Scientist: A phenylalanine on one of the target's helices sits against two of the nanobody's loops, so let's start there. The target is a PD-(D/E)XK nuclease family transposase from Eubacteriales.

Target sequence: MDVAKEEIVKTEELETRYERYKSILKDLTIMSDVFMRNVFKKRECTEYVLQVIMNKKDLKVIDQVLQKDYKNLQGVQLFWTVARDSEGKQMDVEIQQDNEGASPKRARYHSGLMDMNTLNPGQDFDELPESYVIFITRDDALGYGLPIYHIDRKIEEVSENFKDEAHIIYVNSKKQEDTRIRQTDA

Starting nanobody: EVQLQASGGGLVQAGGSLRLSCAASGSSFHIIGMAWYRQSPGKERELVAKSFFTRTTYADSVKGRFTISNDAAKNTVDLQMNSLKPEDTAVYYCNAEVFVRVGEDYVDEDVWGQGTQVTVSS

Computed backbone of the complex, before any changes:
């Protein structure tokens, strides 16, 4: 396949994925930091949000920890919701109101914190579970006009995923919401 | 406070149809789910159909016969019940899971409406 054909196929695949995610994210209700924090207090709601973001309807949350503060992170309050699914995957979900709170290096730091808190002394590194750092941002933090971004490391020379099972997802929460379930505020 | 008003029950012959409606009212709330339950005398209340955000689920005994639908403009959830059987005779209750705004936070509430009798004669 010549280079022009490969670029056309990649573009068509990306547009198909984009339209699918637009359809799925339409179901996601993201109004405010306060509201979403309360949504993540209920395991059923967390499970729904992750099923939407991960595009996996049978995703089942088996464990969830709410964290309110991480003082040594940046000297600011940081709300963590860490969930684990039935396959053992760990998902950190962060709601950020500004782009600086969702920088790529912050995502890397959160990934490292999860690994450090998951692996006990004496365990093999192969026991690290698959992990996700998910930023739900008010605006398009990465700036390419997409509703969702999936970031994985690649081996550049062969264009293959590095398969370290560490993933980052950015969700742009500016989509118009479905109002069927939601009641208007007074 | 959030209130639910159920309506649409009644007497119908087997094979007939009924449409139940549940309307939510109140101030400063968001609905995350609405559901229909039913209860026959001497039995436990059972889920019939549920709308959670934009997803729906049904009890196996009613799949293909009942349809839950939403009207966002009226904050209502309807249950269309077709091909009714005597076994569907029960008091039907609507239920909503809501977040009610209180100051800078939300309170999680599970709200129930009054029952409406559905009777299916043979």
């Amino acid at each position: 396949m010549d280079v022009a054909k490969e670029e056309i196929v990649k573009t068509e695949e990306l547009e198909t994925r984009y339209e699918r995610y637009k359809s799925i994210l339409k179901d996601l209700t993201i109004m405010s930091d306060v509201f979403m924090r309360n949504v993540f207090k209920k395991r059923e709601c967390t499970e729904y949000v992750l099923q939407v973001i991960m595009n996996k309807k049978d995703l089942k949350v088996i464990d969830q920890v709410l964290q309110k503060d991480y003082k040594n992170l940046q000297g600011v309050q940081l709300f963590w919701t860490v969930a684990r699914d039935s396959e053992g995957k760990q998902m950190d979900v962060e709601i950020q109101q500004d782009n600086e709170g969702a920088s790529p290096k912050r995502a890397r730091y959160h990934s490292g914190l999860m690994d450090m808190n998951t692996l006990n002394p004496g365990q093999d590194f192969d026991e690290l579970p698959e992990s996700y750092v998910i930023f739900i941002t008010r605006d398009d933090a990465l700036g390419y006009g997409l509703p969702i971004y999936h970031i994985d490391r690649k081996i550049e020379e062969v264009s293959e995923n590095f398969k370290d099972e560490a993933h980052i997802i950015y969700v742009n929460s500016k989509k118009q919401e479905d109002t069927r379930i939601r009641q208007t505020d007074a | 406070e959030v209130q639910l008003q159920a309506s649409g029950g009644g007497l119908v012959q087997a094979g007939g149809s009924l449409r139940l409606s549940c309307a939510a009212s109140g101030s400063s709330f968001h609905i995350i789910g609405m559901a229909w339950y039913r209860q026959s005398p001497g039995k436990e209340r059972e889920l019939v159909a549920k709308s959670f955000f934009t997803r729906t689920t049904y009890a196996d005994s009613v799949k293909g016969r009942f349809t839950i639908s939403n009207d966002a403009a009226k904050n209502t959830v309807d249950l269309q019940m077709n091909s009714l059987k005597p076994e569907d005779t029960a008091v039907y209750y609507c239920n909503a899971e809501v977040f009610v705004r209180v100051g800078e936070d939300y309170v999680d509430e599970d709200v129930w409406g009054q029952g409406t009798q559905v009777t299916v004669s043979s």

Colleague: That is the target's F35, met by the binder's H30 in CDR1 and F99 and Y106 in CDR3. CDR2 lies against the target's E44, C45 and Y48. Numbering is sequential along each chain, without an antibody scheme. Every structure and binding verdict here comes from computation rather than experiment.

Scientist: How does the binder fare with F52Y and F53L in CDR2, plus Y106F in CDR3?

Colleague: The modelled interaction gets weaker, so the starting design stays. F52 originally rests on the target's E44, C45 and Y48, F53 on Y48, and Y106 on V34, F35 and N38. These replacements add a hydroxyl, remove a ring and remove another hydroxyl, but the candidate has no reliable pose to show which matters.

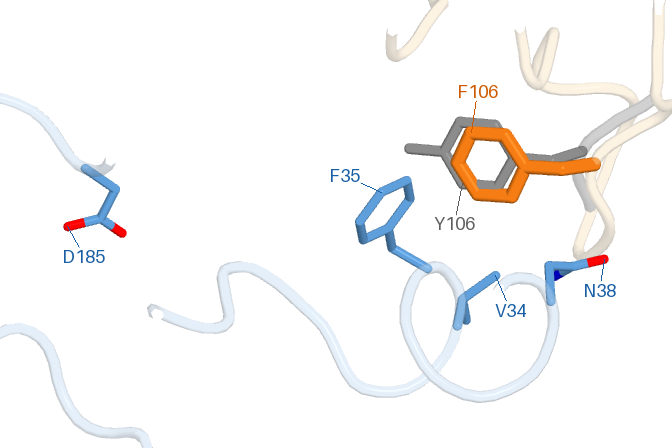
Y106F near target V34, F35, N38 and D185, with the old side chain gray, the new one orange and target residues blue. Each close-up shows one of several predicted models, with close polar atoms joined by dashes; the description keeps to bonds found in a majority of the models.

Scientist: What about S28T, H30L and I32F, all in CDR1?

Colleague: The modelled interaction gets much stronger. H30 covers only the target's F35, whereas L30 also reaches V34. I32 just grazes the target's K42 and C45, while F32 settles against both and F35. Position 28 goes from marginal contact to nothing steady. Fuller hydrophobic coverage probably outweighs the loss of the binder's D105 hydrogen bond to N38, though no replacement is isolated. All three carry forward.

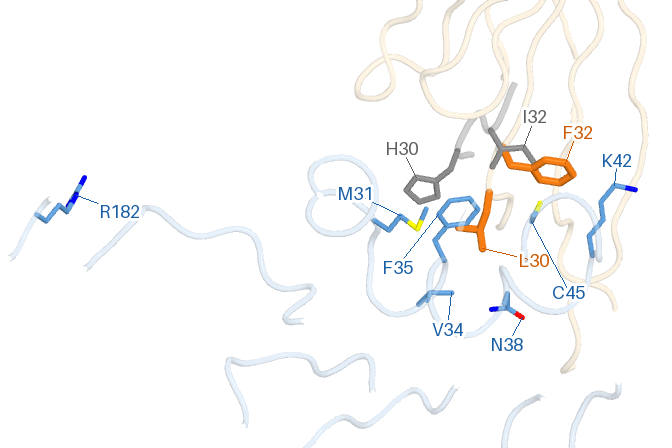
H30L and I32F among target V34, F35, K42 and C45.

Scientist: From there, what do T54P in CDR2 and D105E and Y106R in CDR3 do?

Colleague: They are expected to hurt badly. In the best design so far, T54 hydrogen-bonds to the target's D27, D105 forms a salt bridge with K41, and Y106 lies on V34 and N38. Proline cannot donate that bond, glutamate moves the charge outward, and arginine brings positive charge near K41. These are only possible causes, as the candidate cannot be placed confidently.

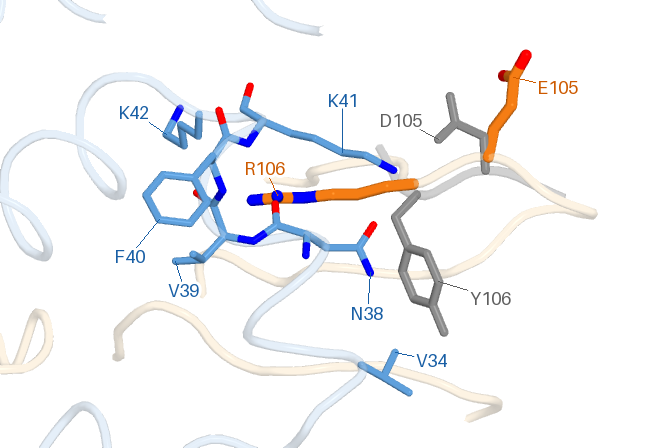
Y106R and D105E laid onto the earlier pose, near target V34, N38 and K41.

Scientist: And Y106R paired with F52L?

Colleague: That pair is predicted to be very damaging. It removes the binder's rings from two patches, the target's V34 and N38 and its E44, C45 and Y48. Neither new side chain offers such a broad, flat face, but no dependable pose emerges to confirm that explanation.

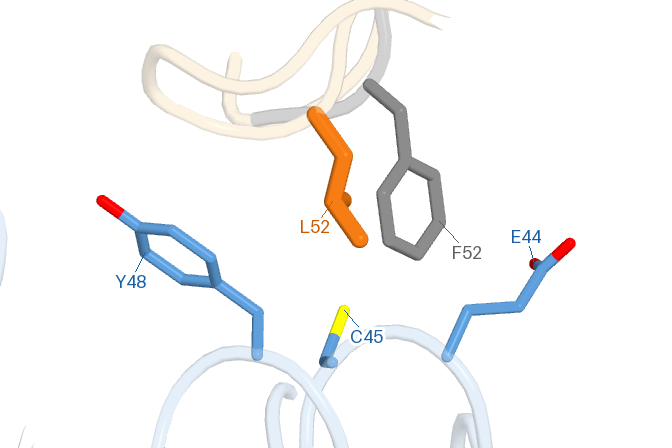
F52L beside target E44, C45 and Y48.

Scientist: Suppose the candidate carries L30F, F52K and F99Y.

Colleague: The modelled interaction gets far weaker, and the pose is uncertain. Beforehand, the binder's F99 nestles among the target's F35, N38, V39, K42 and C45, where an added hydroxyl might lack room. Phenylalanine could also crowd L30's place on V34 and F35, and lysine gives up the F52 ring, even though it could complement the target's E44.

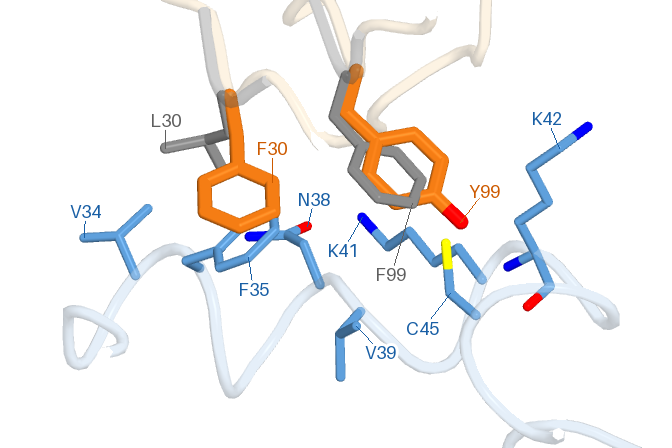
F99Y and L30F laid onto the earlier pose, around target V34, F35, V39 and C45.

Scientist: How do L30M and F99L compare with the best design so far?

Colleague: They are expected to hurt greatly. Both remain hydrophobic, but methionine is more flexible than the leucine on the target's V34 and F35, and leucine fills less space than the ring beside V39 and K42. With no trustworthy pose, I can only infer that shape matters in at least one place.

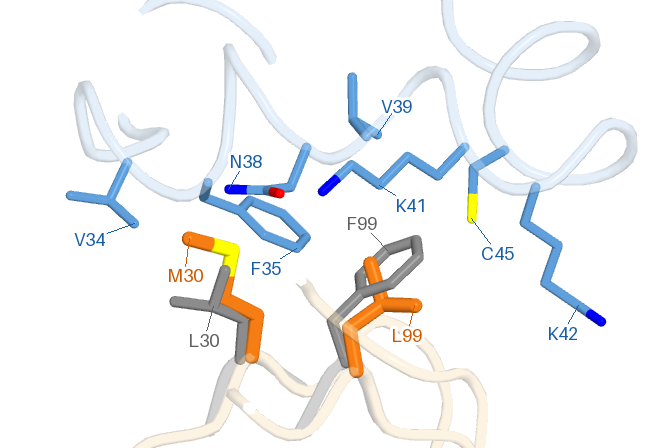
F99L and L30M laid onto the earlier pose, near target V34, F35, V39 and K42.

Scientist: Next come F52L in CDR2 and E97L and F99P in CDR3.

Colleague: This combination is predicted to be severely damaging. The binder's E97 sits near the target's E44, so leucine would remove a repulsion between like charges. However, the well-packed F52 and F99 rings go too, and proline constrains the backbone. No convincing pose remains, and the effect of E97L alone is unknown.

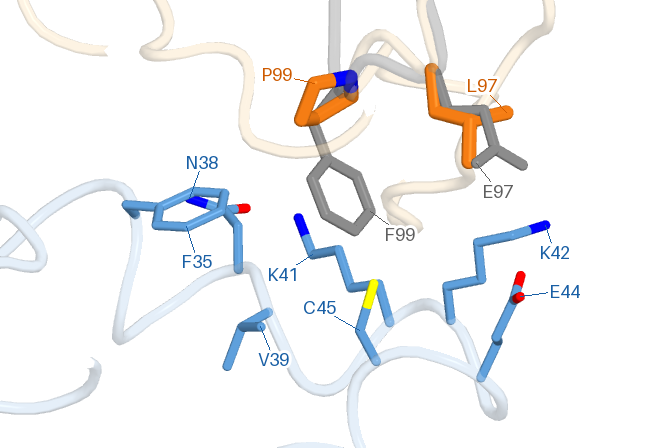
F99P and E97L laid onto the earlier pose, near target F35, K42 and E44.

Scientist: What happens with I31Q in CDR1 and D108Y in CDR3?

Colleague: The modelled interaction gets stronger, and both carry forward. I31 only brushes the target's F35, while Q31 rests against R182 in a target loop and hydrogen-bonds to it, including backbone to backbone. The binder's C22, F29 and V77 also gain contact with R182. Y108 still lies against the target's K42 but gives up the aspartate's salt bridge, and the bridge from binder K50 to target E44 disappears. Engaging the loop plausibly repays those losses.

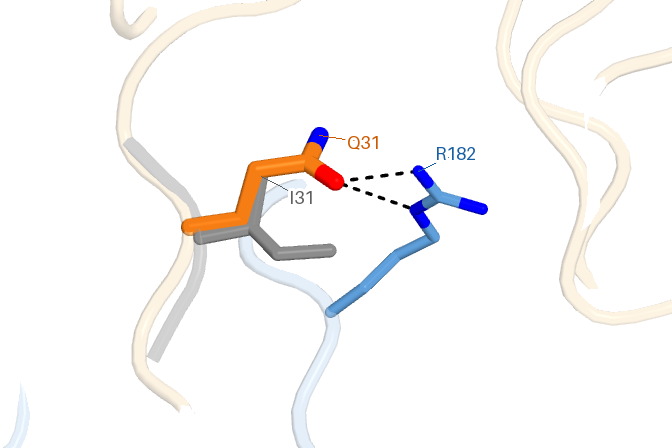
I31Q beside target R182, with the old binder laid onto the new pose.

Scientist: On that design, what about F32Q, T54Y and F99G, one in each CDR?

Colleague: The modelled interaction gets much weaker, leaving no credible pose. F32 covers the target's F35 and C45, and F99 spans the helix from F35 onward, so glutamine and glycine would strip away much hydrophobic surface. Tyrosine may also be too bulky where T54 hydrogen-bonds to the target's D27 and Y48.

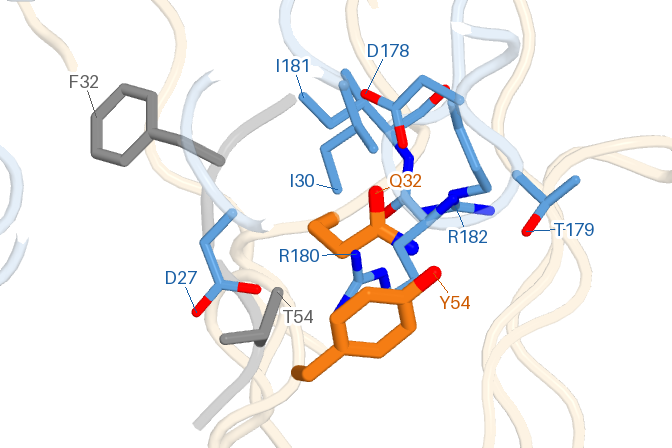
T54Y and F32Q laid onto the earlier pose, with target D27, I30 and R180.

Scientist: And L30F, Q31V and F52D?

Colleague: Together they are predicted to be highly damaging. Phenylalanine enlarges the side chain on the target's V34 and F35, and valine lacks the amide that Q31 offers R182. Aspartate replaces a ring lying on the target's E44 and Y48, probably repelling E44. The pose is too uncertain to apportion blame.

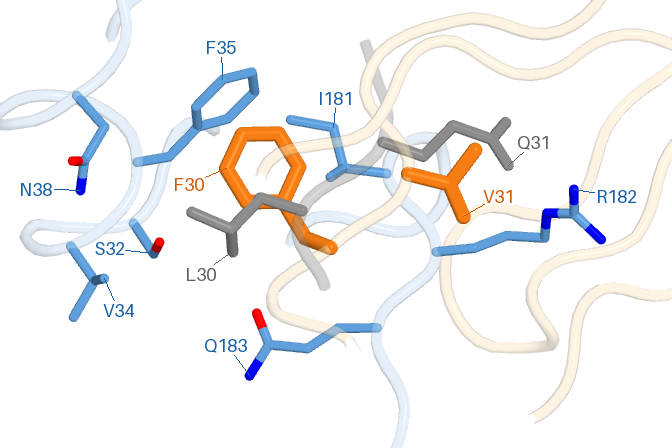
L30F and Q31V laid onto the earlier pose, near target V34, F35 and R182.

Scientist: Where do Q31D and F32Q in CDR1, with R55Q in CDR2, leave us?

Colleague: With a far weaker modelled interaction and no settled pose. Aspartate could in principle pair with the target's R182, but it is shorter than Q31. Meanwhile, F32's cover over F35 and C45 goes, and glutamine may not match the reach of R55, which lies along the target's Y48 and hydrogen-bonds to Q51.

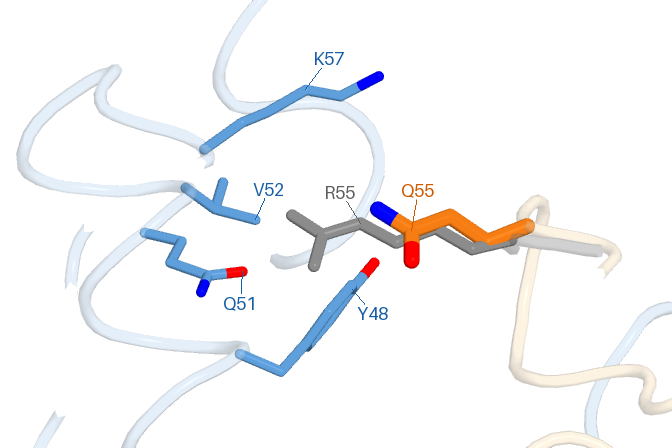
R55Q laid onto the earlier pose, near target Y48, Q51, V52 and K57.

Scientist: Consider G33A, T54S and V98A, again one per CDR.

Colleague: These are predicted to be advantageous, and all are kept. S54 preserves threonine's hydrogen bonds to the target's D27 and Y48, while shedding its packing against D27 and R180. Binder positions 33 and 98 make no steady target contact before or after, and a few contacts with the target's loop are lost. The contacts don't explain the gain, though a subtle change in binder loop shape is possible.

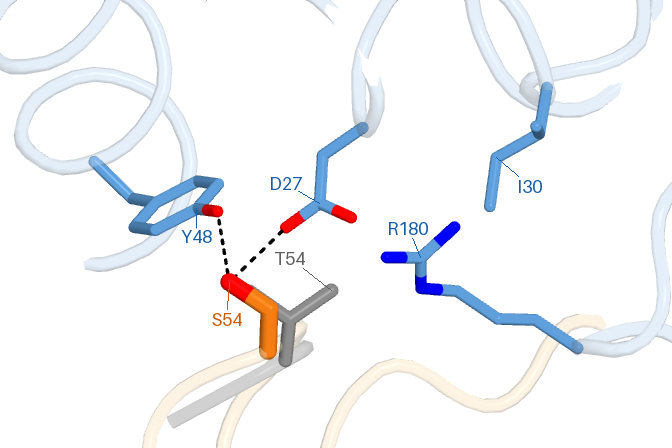
T54S among target D27, I30, Y48 and R180.

Scientist: Building on that, what do L30Y, Q31I and Y108D do?

Colleague: They are expected to hurt substantially. L30 touches the target's V34, F35, N38 and I181, but Y30 keeps only F35, and I31 loses the hydrogen bond to R182. The pose shifts, and the binder's F53 leaves F35 and V39. D108 restores the salt bridge to the target's K42, which apparently cannot compensate.

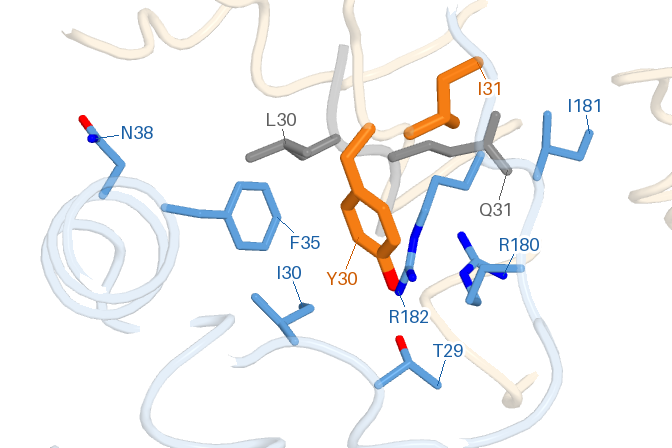
L30Y and Q31I near target F35, N38, I181 and R182.

Scientist: What if L30Y and Q31I come with F32I instead?

Colleague: Again the modelled interaction gets much weaker. Y30 gains a hydrogen bond to the target's S32 but retains only F35 of leucine's partners, and I31 makes no steady contact. The binder's I32 still touches F35 and C45, as the ring does. That casts suspicion on the two replacements shared with the previous candidate, without separating them.

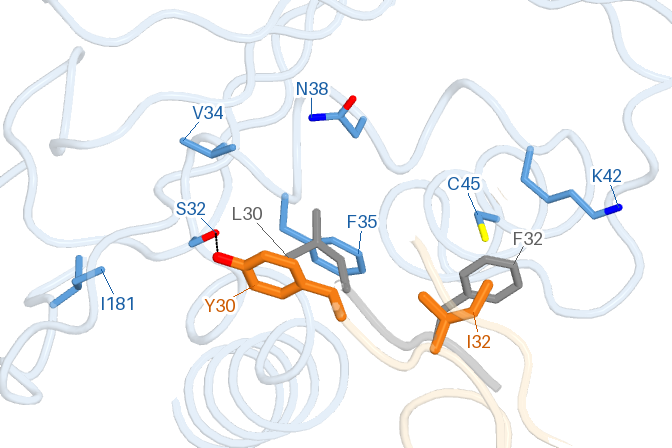
L30Y and F32I near target S32, V34, F35 and C45.

Scientist: How about Q31R, F52M and D105Y, spread across the three CDRs?

Colleague: The set is predicted to be strongly damaging. R31 loses the bond to the target's R182, perhaps through charge repulsion. M52 touches the target's E44 and C45 where the ring covers E44 and Y48, and Y105 forfeits the salt bridge to K41. The binder shifts and regains its K50 bridge to E44, seemingly too little in exchange.

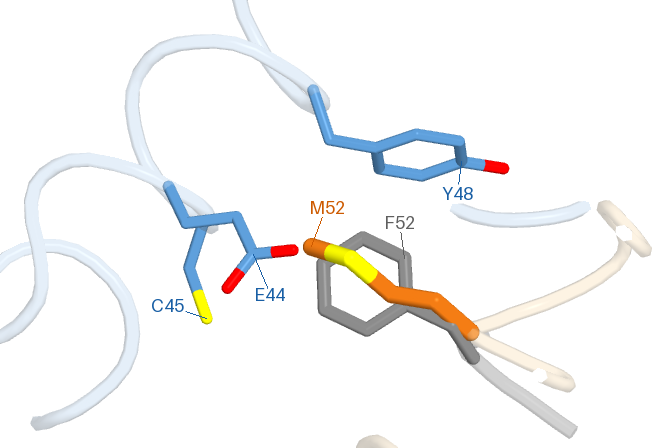
F52M beside target E44, C45 and Y48.

Scientist: And F29N and F32M in CDR1, with Y106T in CDR3?

Colleague: Expect them to hurt considerably. N29 loses the ring's contact with the target's R182, and M32 keeps C45 but not F35. T106 retains N38, losing V34 and a backbone hydrogen bond with K41. The pose moves and the binder's D105 salt bridge breaks, suggesting that these rings collectively help seat it.

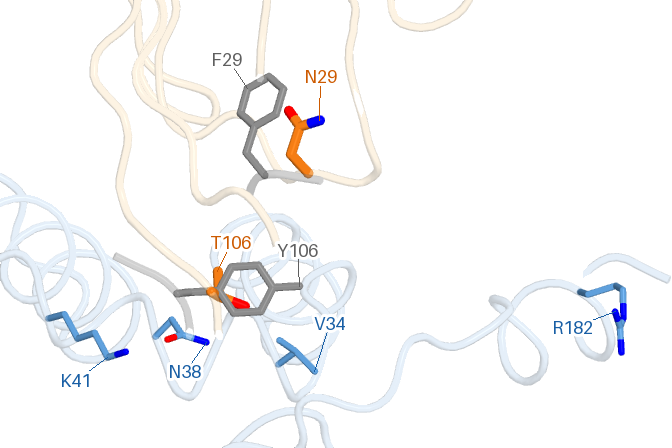
Y106T and F29N with target V34, N38, K41 and R182.

Scientist: What do F32G, F53V and Y108L give, from CDR1, CDR2 and CDR3 respectively?

Colleague: A far weaker modelled interaction, with no reliable placement. F53 reaches the target's M31, F35, V39, C45, Y48 and R180, a hollow that valine probably cannot fill. Glycine removes F32's side chain from F35 and C45, and leucine replaces the ring against K42.

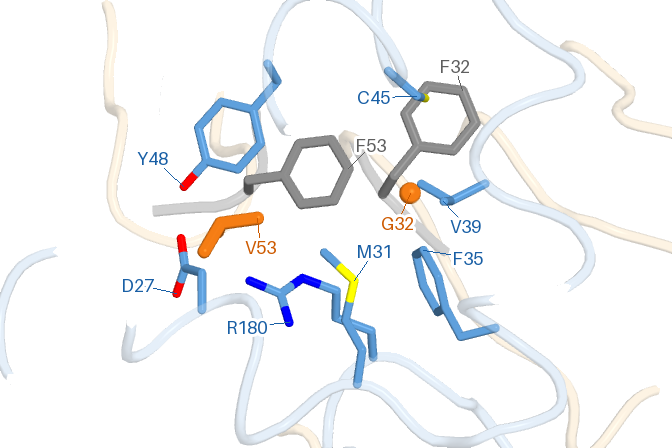
F53V and F32G laid onto the earlier pose, among target M31, F35, C45 and Y48.

Scientist: Which design comes out best overall?

Colleague: The one combining S28T, H30L, I31Q, I32F, G33A, T54S, V98A and D108Y. Its modelled interaction is much stronger than the starting design's, and its interface is predicted with confidence.

Final nanobody: EVQLQASGGGLVQAGGSLRLSCAASGSTFLQFAMAWYRQSPGKERELVAKSFFSRTTYADSVKGRFTISNDAAKNTVDLQMNSLKPEDTAVYYCNAEAFVRVGEDYVYEDVWGQGTQVTVSS

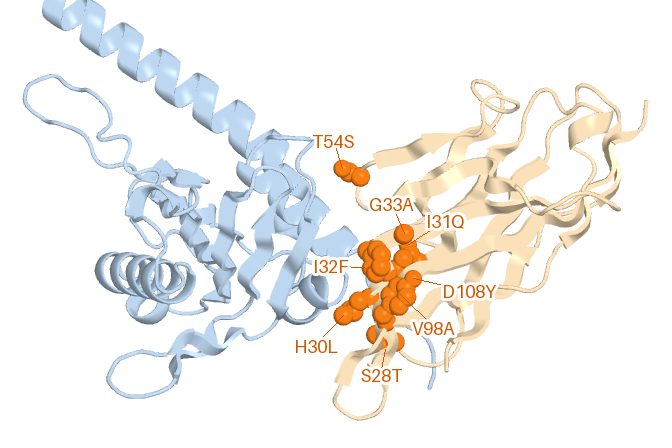
The final complex, target pale blue and binder pale orange, with side chains that differ from the start as orange spheres.

Scientist: So what does this target want from a binder?

Colleague: The predictions favor close hydrophobic coverage of the target's V34, F35, V39, C45 and Y48, supplied by leucine at binder position 30 and phenylalanines at 32, 52, 53 and 99. At the edges, they favor polar partners: Q31 for the target's R182, a small hydroxyl at 54 for D27 and Y48, R55 for Q51, and D105 for K41. The binder's F29, Y106 and Y108 add rings against R182, V34 and K42, respectively.

They disfavor candidates that shrink the central rings or make them polar, put an aromatic at binder position 30, or give up the hydrogen bond to R182, and a recovered salt bridge does not make up for such changes. Because the replacements always come in groups, these preferences are inferences about each position.